Substitutions in a nanobody against a ubiquitin-like protein

A cysteine, set in a helix among leucines and a methionine, was the most distinctive residue of this site, which was bordered by acidic side chains and serines. The target was a ubiquitin-like domain-containing protein from Blepharisma stoltei, possibly just one domain of it, and the binder was a nanobody. All structures and outcomes here came from a prediction model, not from measurement, and real binding may differ.

Target sequence: MRITIEPERTLGIEAISVDPNYDDTIENVMCLISLKITTVSSSELELIYNGRLLPLSTTLDKQNIREGHTLQLKRRRTSCCTLL

Starting nanobody: QVQLVESGGGSVQAGGSLRLSCAASGYTFARYNMGWFRQAPGKEREGVAALITRTGREYYADSVKGRFTVSLDNAKNTVYLQMNSLKPEDTALYYCAAIVFSPDGGSGPFLPHYWGQGTQVTVSA

Predicted starting complex, target first:
Amino acid sequence: MRITIEPERTLGIEAISVDPNYDDTIENVMCLISLKITTVSSSELELIYNGRLLPLSTTLDKQNIREGHTLQLKRRRTSCCTLL
Amino acid sequence: QVQLVESGGGSVQAGGSLRLSCAASGYTFARYNMGWFRQAPGKEREGVAALITRTGREYYADSVKGRFTVSLDNAKNTVYLQMNSLKPEDTALYYCAAIVFSPDGGSGPFLPHYWGQGTQVTVSA
Repeated sequence: MRITIEPERTLGIEAISVDPNYDDTIENVMCLISLKITTVSSSELELIYNGRLLPLSTTLDKQNIREGHTLQLKRRRTSCCTLL
Repeated sequence: QVQLVESGGGSVQAGGSLRLSCAASGYTFARYNMGWFRQAPGKEREGVAALITRTGREYYADSVKGRFTVSLDNAKNTVYLQMNSLKPEDTALYYCAAIVFSPDGGSGPFLPHYWGQGTQVTVSA
């Protein structure tokens, strides 16, 4: 199936398309994104669908992600700030 | 600690074939996805192929589809890139990379991409 990856504007990256399978995990989708976006490490990124963070272990099918849907790619907002 | 070692690069004439190897140590293939990337002089690094080790799914850049094949040997903990029908524009430094995520689906800490040192492929007209 084809899905669109829409990066947040601060990433400075244009939208891309990837062609995963329904049973691919979000981790697998992040790997596909890494083939097309090499300027930012996938470890610094996360995927959002319908305003919620997608866990890496779930599948596209379990999240009701289908052909033509759009996922948002955002810079991870993580624990580096919690150590203060 | 993860280490990746590429080998198999060299010089060939256009239309030739090479097989690159990427040997991994420090963890098992069950916990990662593998990618092949390349960088030609003066150009940005680009993705070439990915292997999703859990499912055996293979993904390729449009520029190499039908010519390159990625594969895995679990017994040797080694990923291969078979490159056929090579063209001068395939000349580049080739890297393998690993993306290691937690086996329980992202509950663990982030793991960065691990990169090898690269192996040179030169294709002459």

Numbering runs sequentially along each chain, without an antibody scheme. At the start, the binder's N33, I52 and I99 surrounded that cysteine, the target's C31, while framework residues held the target's L35 and T38. Each mutant was made from the baseline, the best design so far, and compared with it.

Mutant 1. The variant with R57G, Y59W, F110T and L111Y showed a predicted loss in affinity. In CDR2, R57 had formed salt bridges with the target's D23 and D24, and Y59 had hydrogen-bonded to D24. In CDR3, F110 had rested on the target's S43, R76 and T78, with L111 grazing S43. The mutant could not be placed reliably, though losing the partners of D24 may have hurt.

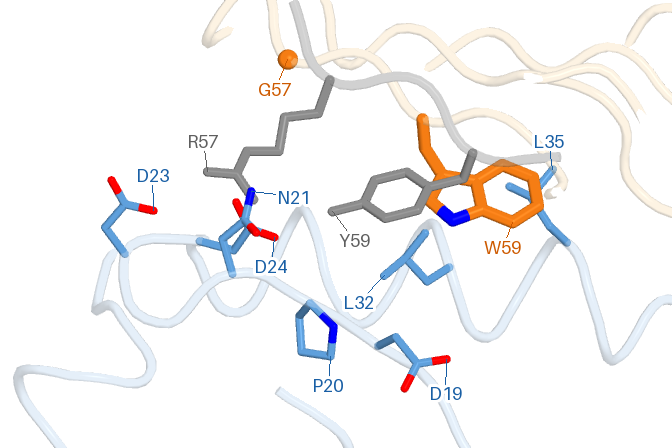
Y59W and R57G near the target's D23, D24 and L32, with old side chains in gray, new ones in orange and target residues in blue. Only one of the repeated predictions is pictured each time, with dashes for its possible hydrogen bonds; the discussion ignores those that don't recur across predictions.

Mutant 2. Grafting I52V, R57Y and G106R onto the baseline left its predicted grip about the same. In a shifted pose, the shorter V52 kept the target's C31 but lost N28, which Y57 contacted in place of the aspartates. R106 in CDR3 paired with the target's E46 but came near the positive R76. Gains and losses may have cancelled.

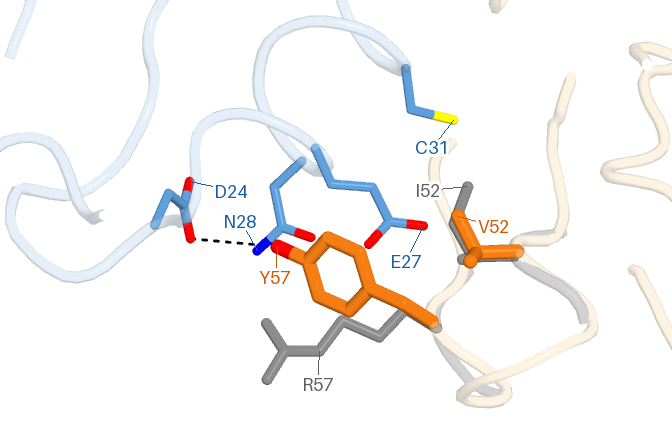
R57Y and I52V near the target's D24, N28 and C31, with the old binder laid onto the new pose.

Mutant 3. The binder with A50M, R57N and F101Y roughly matched the baseline in predicted affinity. The pose moved, and the longer M50 in CDR2 reached the target's C31 as well as L35. However, N57 gave up the salt bridges, and Y101 in CDR3 kept the target's E27 while leaving the hydrophobic M30 and L56.

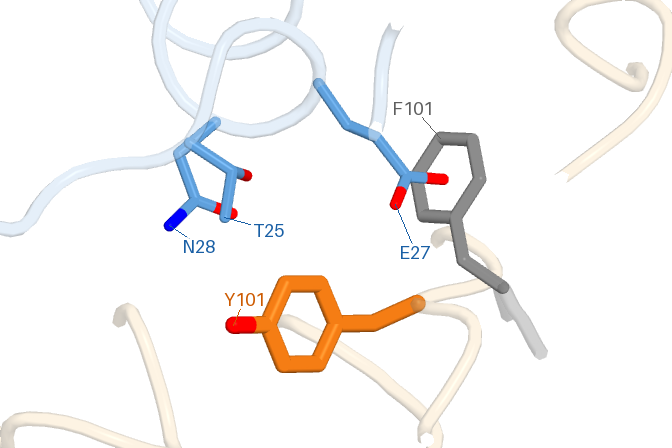
F101Y near the target's T25, E27 and N28, with the old binder laid onto the new pose.

Mutant 4. Under R57K and G105P, modelled binding was essentially unaffected. Lysine preserved the positive charge and the salt bridge to the target's D24, though not to D23, suggesting that D23 was dispensable. Position 105 in CDR3 had no stable contact before or after.

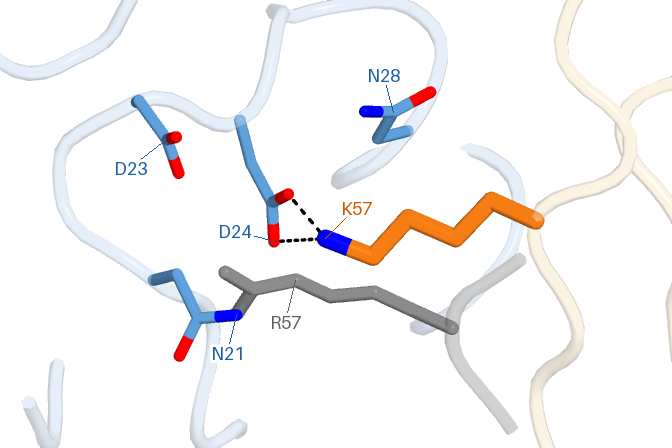
R57K near the target's N21, D23 and D24.

Mutant 5. After R57Y and Y59F, predicted affinity was about the same. F59 lacked the hydroxyl that had bonded to the target's D24, but its ring lay against N28, C31 and L32. With the pose shifted, Y57 supplied a hydrogen bond to D24, perhaps compensating.

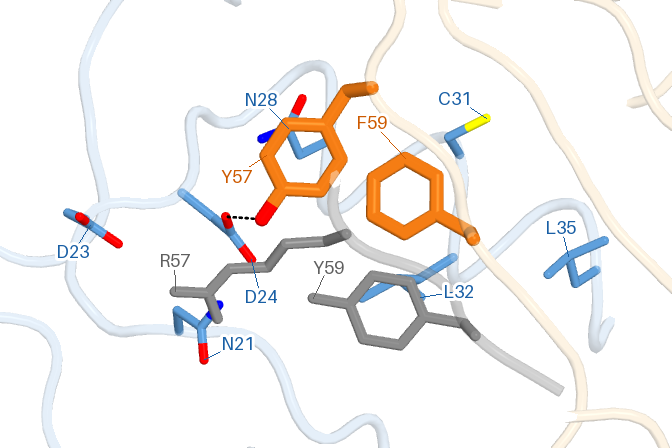
Y59F and R57Y near the target's D24, N28, C31 and L32.

Mutant 6. In a word, the prediction for T55I, Y59W and F101Y was worse. No dependable pose emerged. T55 in CDR2 had made no lasting contact, and F101Y had been tolerated in mutant 3. Suspicion therefore fell on Y59W, shared with mutant 1, whose larger ring may have fitted poorly beside the target's D24 and L32.

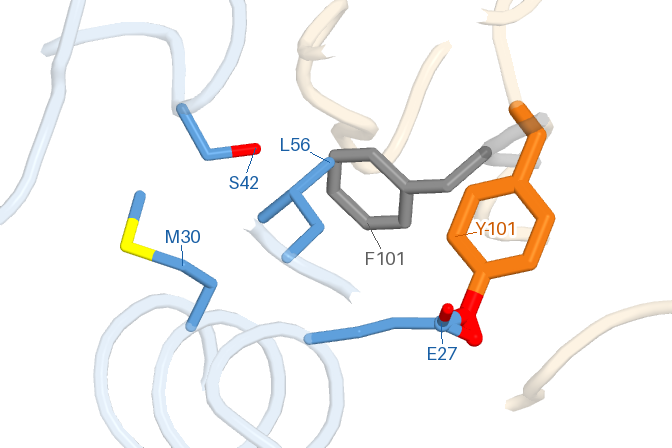
F101Y near the target's E27, M30 and L56.

Mutant 7. Pairing Y59G with F101L brought a computed loss in affinity. Glycine removed the side chain that had bridged the target's D24 and L32, while leucine replaced the ring against E27, M30 and L56 with a smaller hydrophobic group. Without a credible pose, their effects could not be separated.

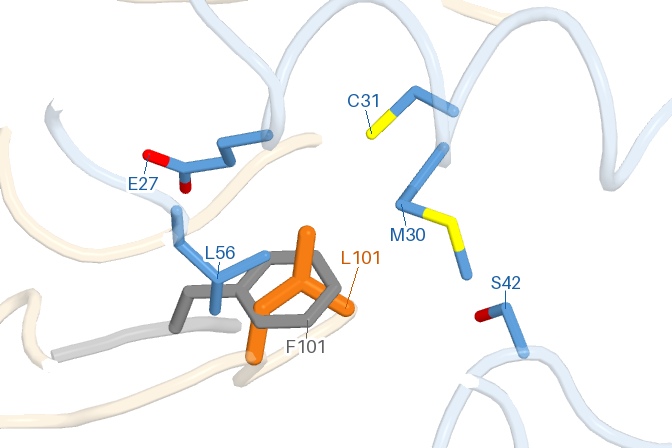
F101L near the target's E27, M30 and L56.

Mutant 8. Adding A50I, R57H, Y59M and G105V left the modelled grip largely unchanged. In an altered pose, I50 covered the target's C31 and L35, and V105 found P55. H57 hydrogen-bonded to the target's D24 while M59 kept L32. As in mutant 5, a neutral donor apparently sufficed at D24.

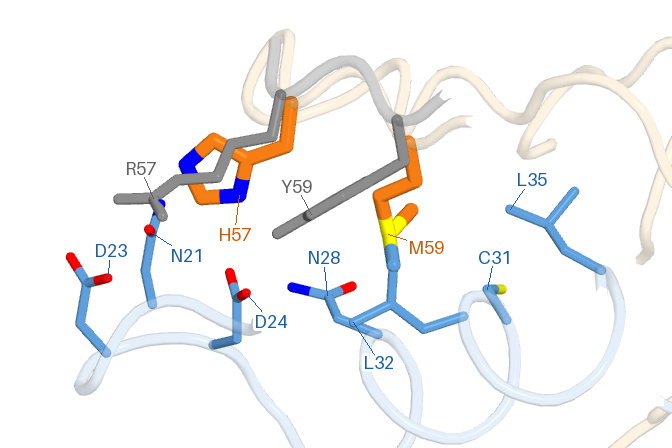
Y59M and R57H near the target's D24, N28 and L32.

Mutant 9. The binder with G105P, F110Y and H113L was predicted to underperform the baseline. It had no trustworthy pose. Since G105P had been tolerated in mutant 4, likelier causes were the added hydroxyl at 110, near the target's S43 and R76, or the loss of the polar H113 beside the target's S41.

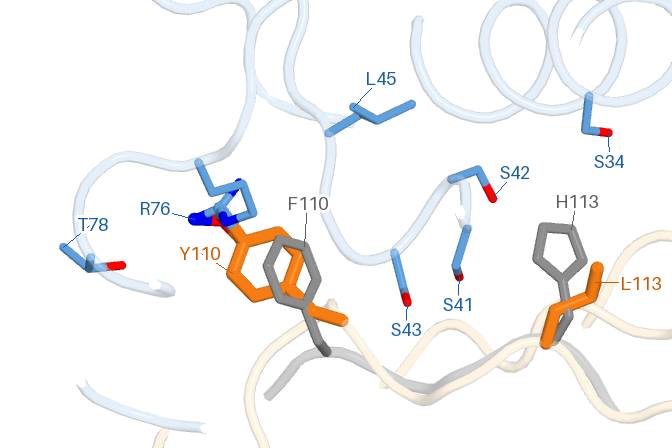
F110Y and H113L near the target's S41, S43 and R76.

Mutant 10. With I99L and F110L, expected binding hardly changed. L99 in CDR3 covered the target's C31 as isoleucine had. L110 lost the target's R76 and T78 and only brushed S43, so the original ring had probably contributed little.

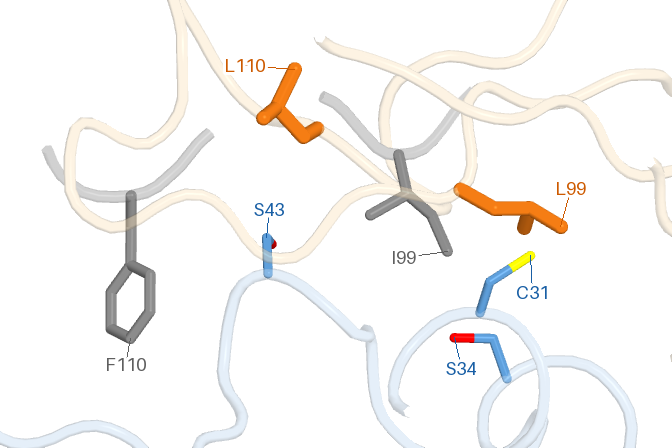
F110L and I99L near the target's C31 and S43, with the old binder laid onto the new pose.

Mutant 11. After I52K, D104W and L111F, predicted affinity was lower. I52 had lain against the target's N28 and C31, whereas D104 and L111 in CDR3 had only skimmed the surface. Burying a charge beside the cysteine could have been costly, but no reliable pose was available to confirm this.

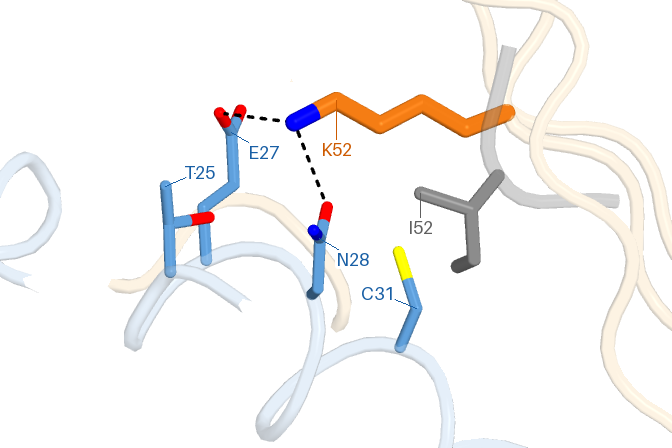
I52K near the target's E27, N28 and C31.

Mutant 12. Taken together, Y59T, F101Y, F110T and H113Y were predicted to be neutral. T59 traded the bond to the target's D24 for contact with L35, keeping L32. Y101 retained only the target's L56, T110 met S43 and E44, and Y113 moved from S41 to S42. In this rearranged pose, the binder's P109 settled on the target's M30 and L56, possibly offsetting the losses.

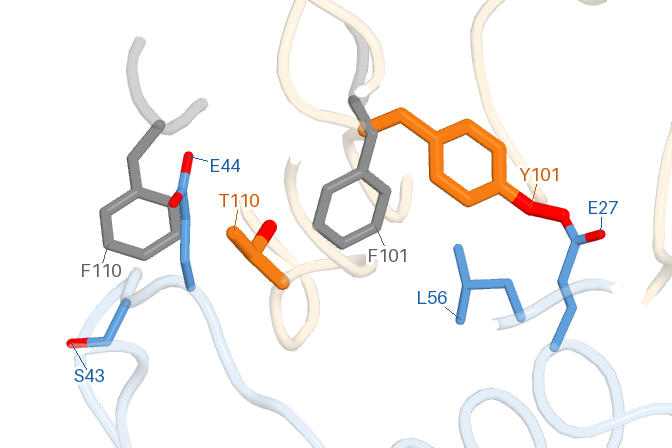
F101Y and F110T near the target's E27, S43, E44 and L56, with the old binder laid onto the new pose.

Mutant 13. The variant with T55D and S107T showed a predicted gain in affinity and became the baseline. Neither position had held a stable contact before. Now D55 hydrogen-bonded to the target's N28, and T107 in CDR3, with its extra methyl, lay against the target's L53 and P55. Either could have outweighed a new, potentially repulsive approach of the binder's D62 to the target's D19.

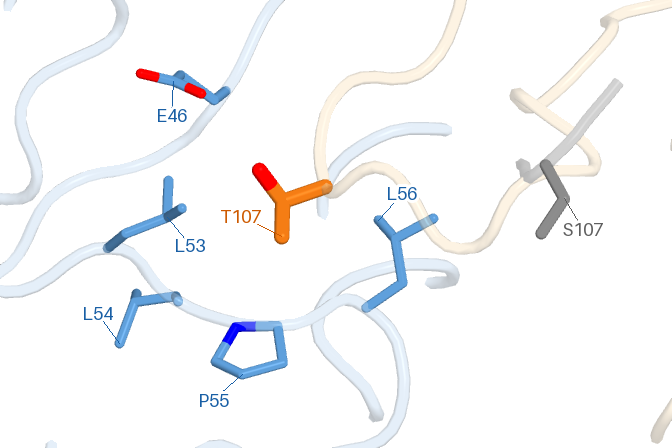
S107T near the target's L53 and P55, with the old binder laid onto the new pose.

Mutant 14. Grafting Y59S, D104Q and T107M onto this baseline loosened its predicted grip, and no convincing pose remained. Y59 had been bonding to the target's D24 and N28 and covering L32, probably too far for serine to reach. Methionine may also have disturbed the fit at the target's L53 and P55, while D104 had had little contact to lose.

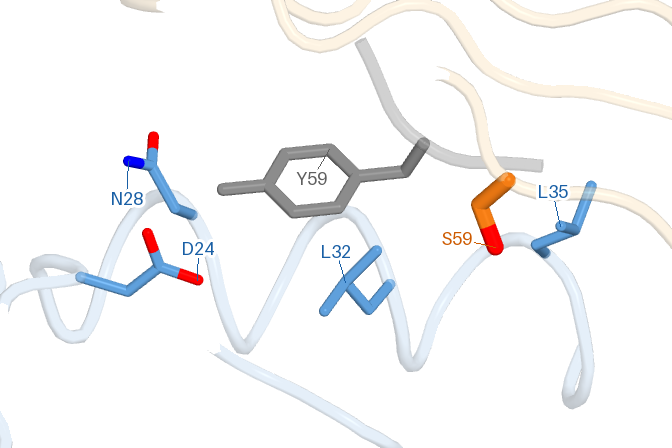
Y59S near the target's D24, N28 and L32.

Mutant 15. The binder with D104T, F110N and L111R was predicted to outbind the baseline and replaced it. All three positions had been marginal. After a shift in pose, T104 contacted the target's L53 and P55 and bonded to the backbone of L56. N110 hydrogen-bonded to the target's R76, and R111 made a backbone hydrogen bond with S43. The binder's S102 and G106 gained bonds too, suggesting that a more polar CDR3 suited this surface.

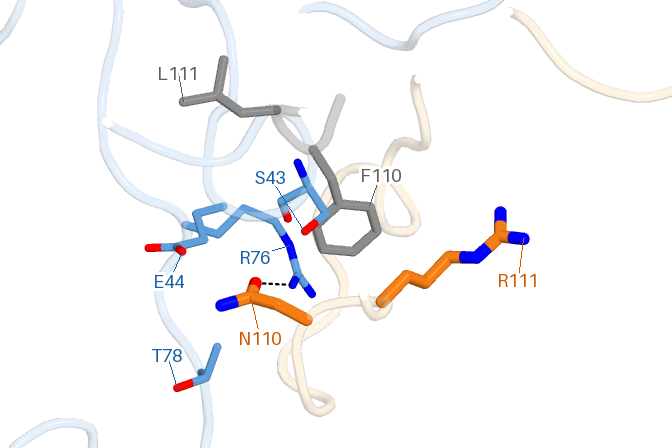
F110N and L111R near the target's S43, E44 and R76, with the old binder laid onto the new pose.

Mutant 16. Under N33H and P103Q, modelled binding was far worse. H33 in CDR1 kept a hydrogen bond to the target's E27 but lost C31, and Q103 only grazed the target's L56. The binder's V100 and S102 lost their hydrogen bonds to the target's S42 and S43 segment. Either the bulkier histidine or the loss of proline's rigidity may have dislodged CDR3.

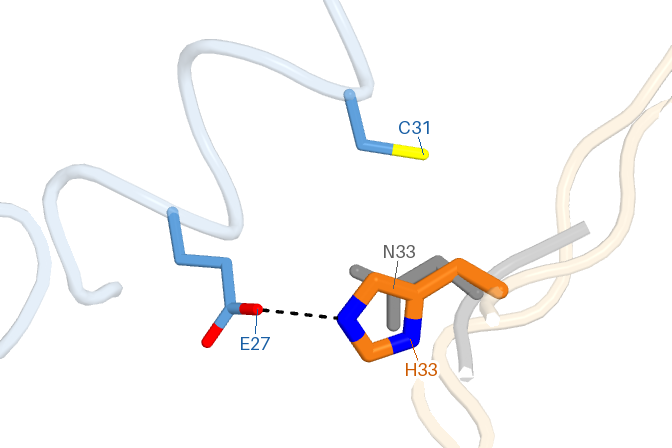
N33H near the target's E27 and C31.

Mutant 17. After I52V, F101L, G106S and P109I, predicted affinity was higher, and this mutant became the baseline. V52 touched the target's N28 as well as C31. L101 kept the target's E27, M30 and L56, lost C31 and S42, and added a backbone hydrogen bond with R76. S106 and I109 had no lasting contacts, and the binder's 106 to 108 stretch lost backbone bonds, so contacts did not fully explain the gain. Leucine's acceptance at 101 did cast suspicion on Y59G in mutant 7.

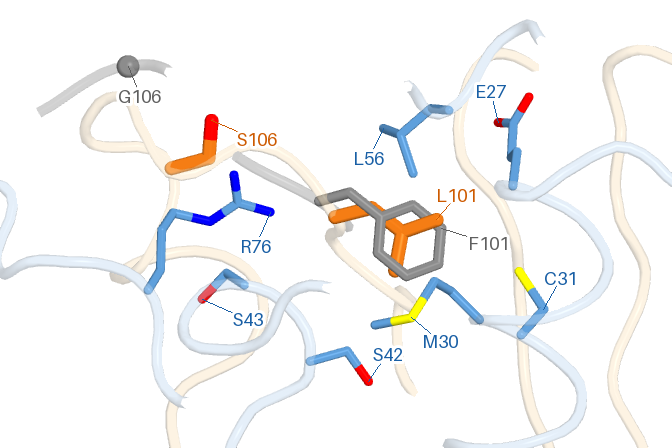
F101L and G106S near the target's E27, M30, L56 and R76.

Mutant 17 was the best design overall, carrying I52V, T55D, F101L, D104T, G106S, S107T, P109I, F110N and L111R. Its predicted binding was far better than the starting nanobody's, although confidence in the interface was only moderate.

Final nanobody: QVQLVESGGGSVQAGGSLRLSCAASGYTFARYNMGWFRQAPGKEREGVAALVTRDGREYYADSVKGRFTVSLDNAKNTVYLQMNSLKPEDTALYYCAAIVLSPTGSTGINRPHYWGQGTQVTVSA

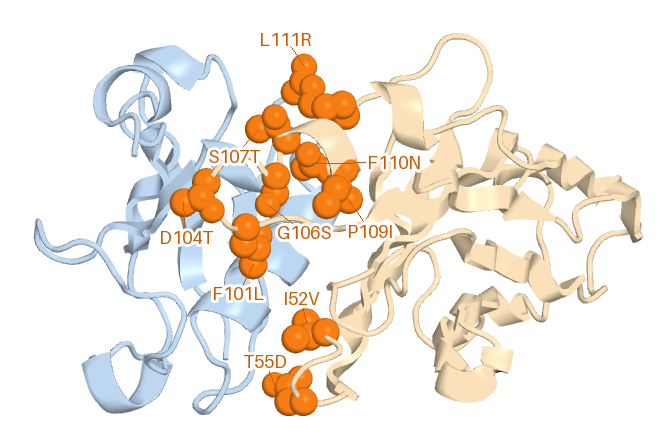
The final complex, with the target in pale blue, the binder in pale orange and side chains that differ from the start as orange spheres.

The predictions favored a binder that enclosed the target's C31 with N33 and aliphatic residues at 52 and 99, placed a hydrophobic side chain at 101 against the target's M30 and L56, and kept its framework on L35 and T38. The target's acidic edge was met by the binder's R54 at E27 and R57 at D23 and D24, though 57 tolerated several polar replacements. The binder's D55 and Y59 bonded to the target's N28, with Y59 also engaging D24 and L32. In CDR3, the predictions favored backbone hydrogen bonds to the target's S43 and R76, and polar residues at 110 and 111.

Position 59 seemed to need a side chain that fitted against the target's L32: tyrosine, phenylalanine, methionine and threonine served, whereas glycine, serine and tryptophan appeared only in mutants predicted to bind worse. The predictions also argued against lysine at 52 and against N33H with P103Q. Because substitutions always came in groups, each preference remained an inference.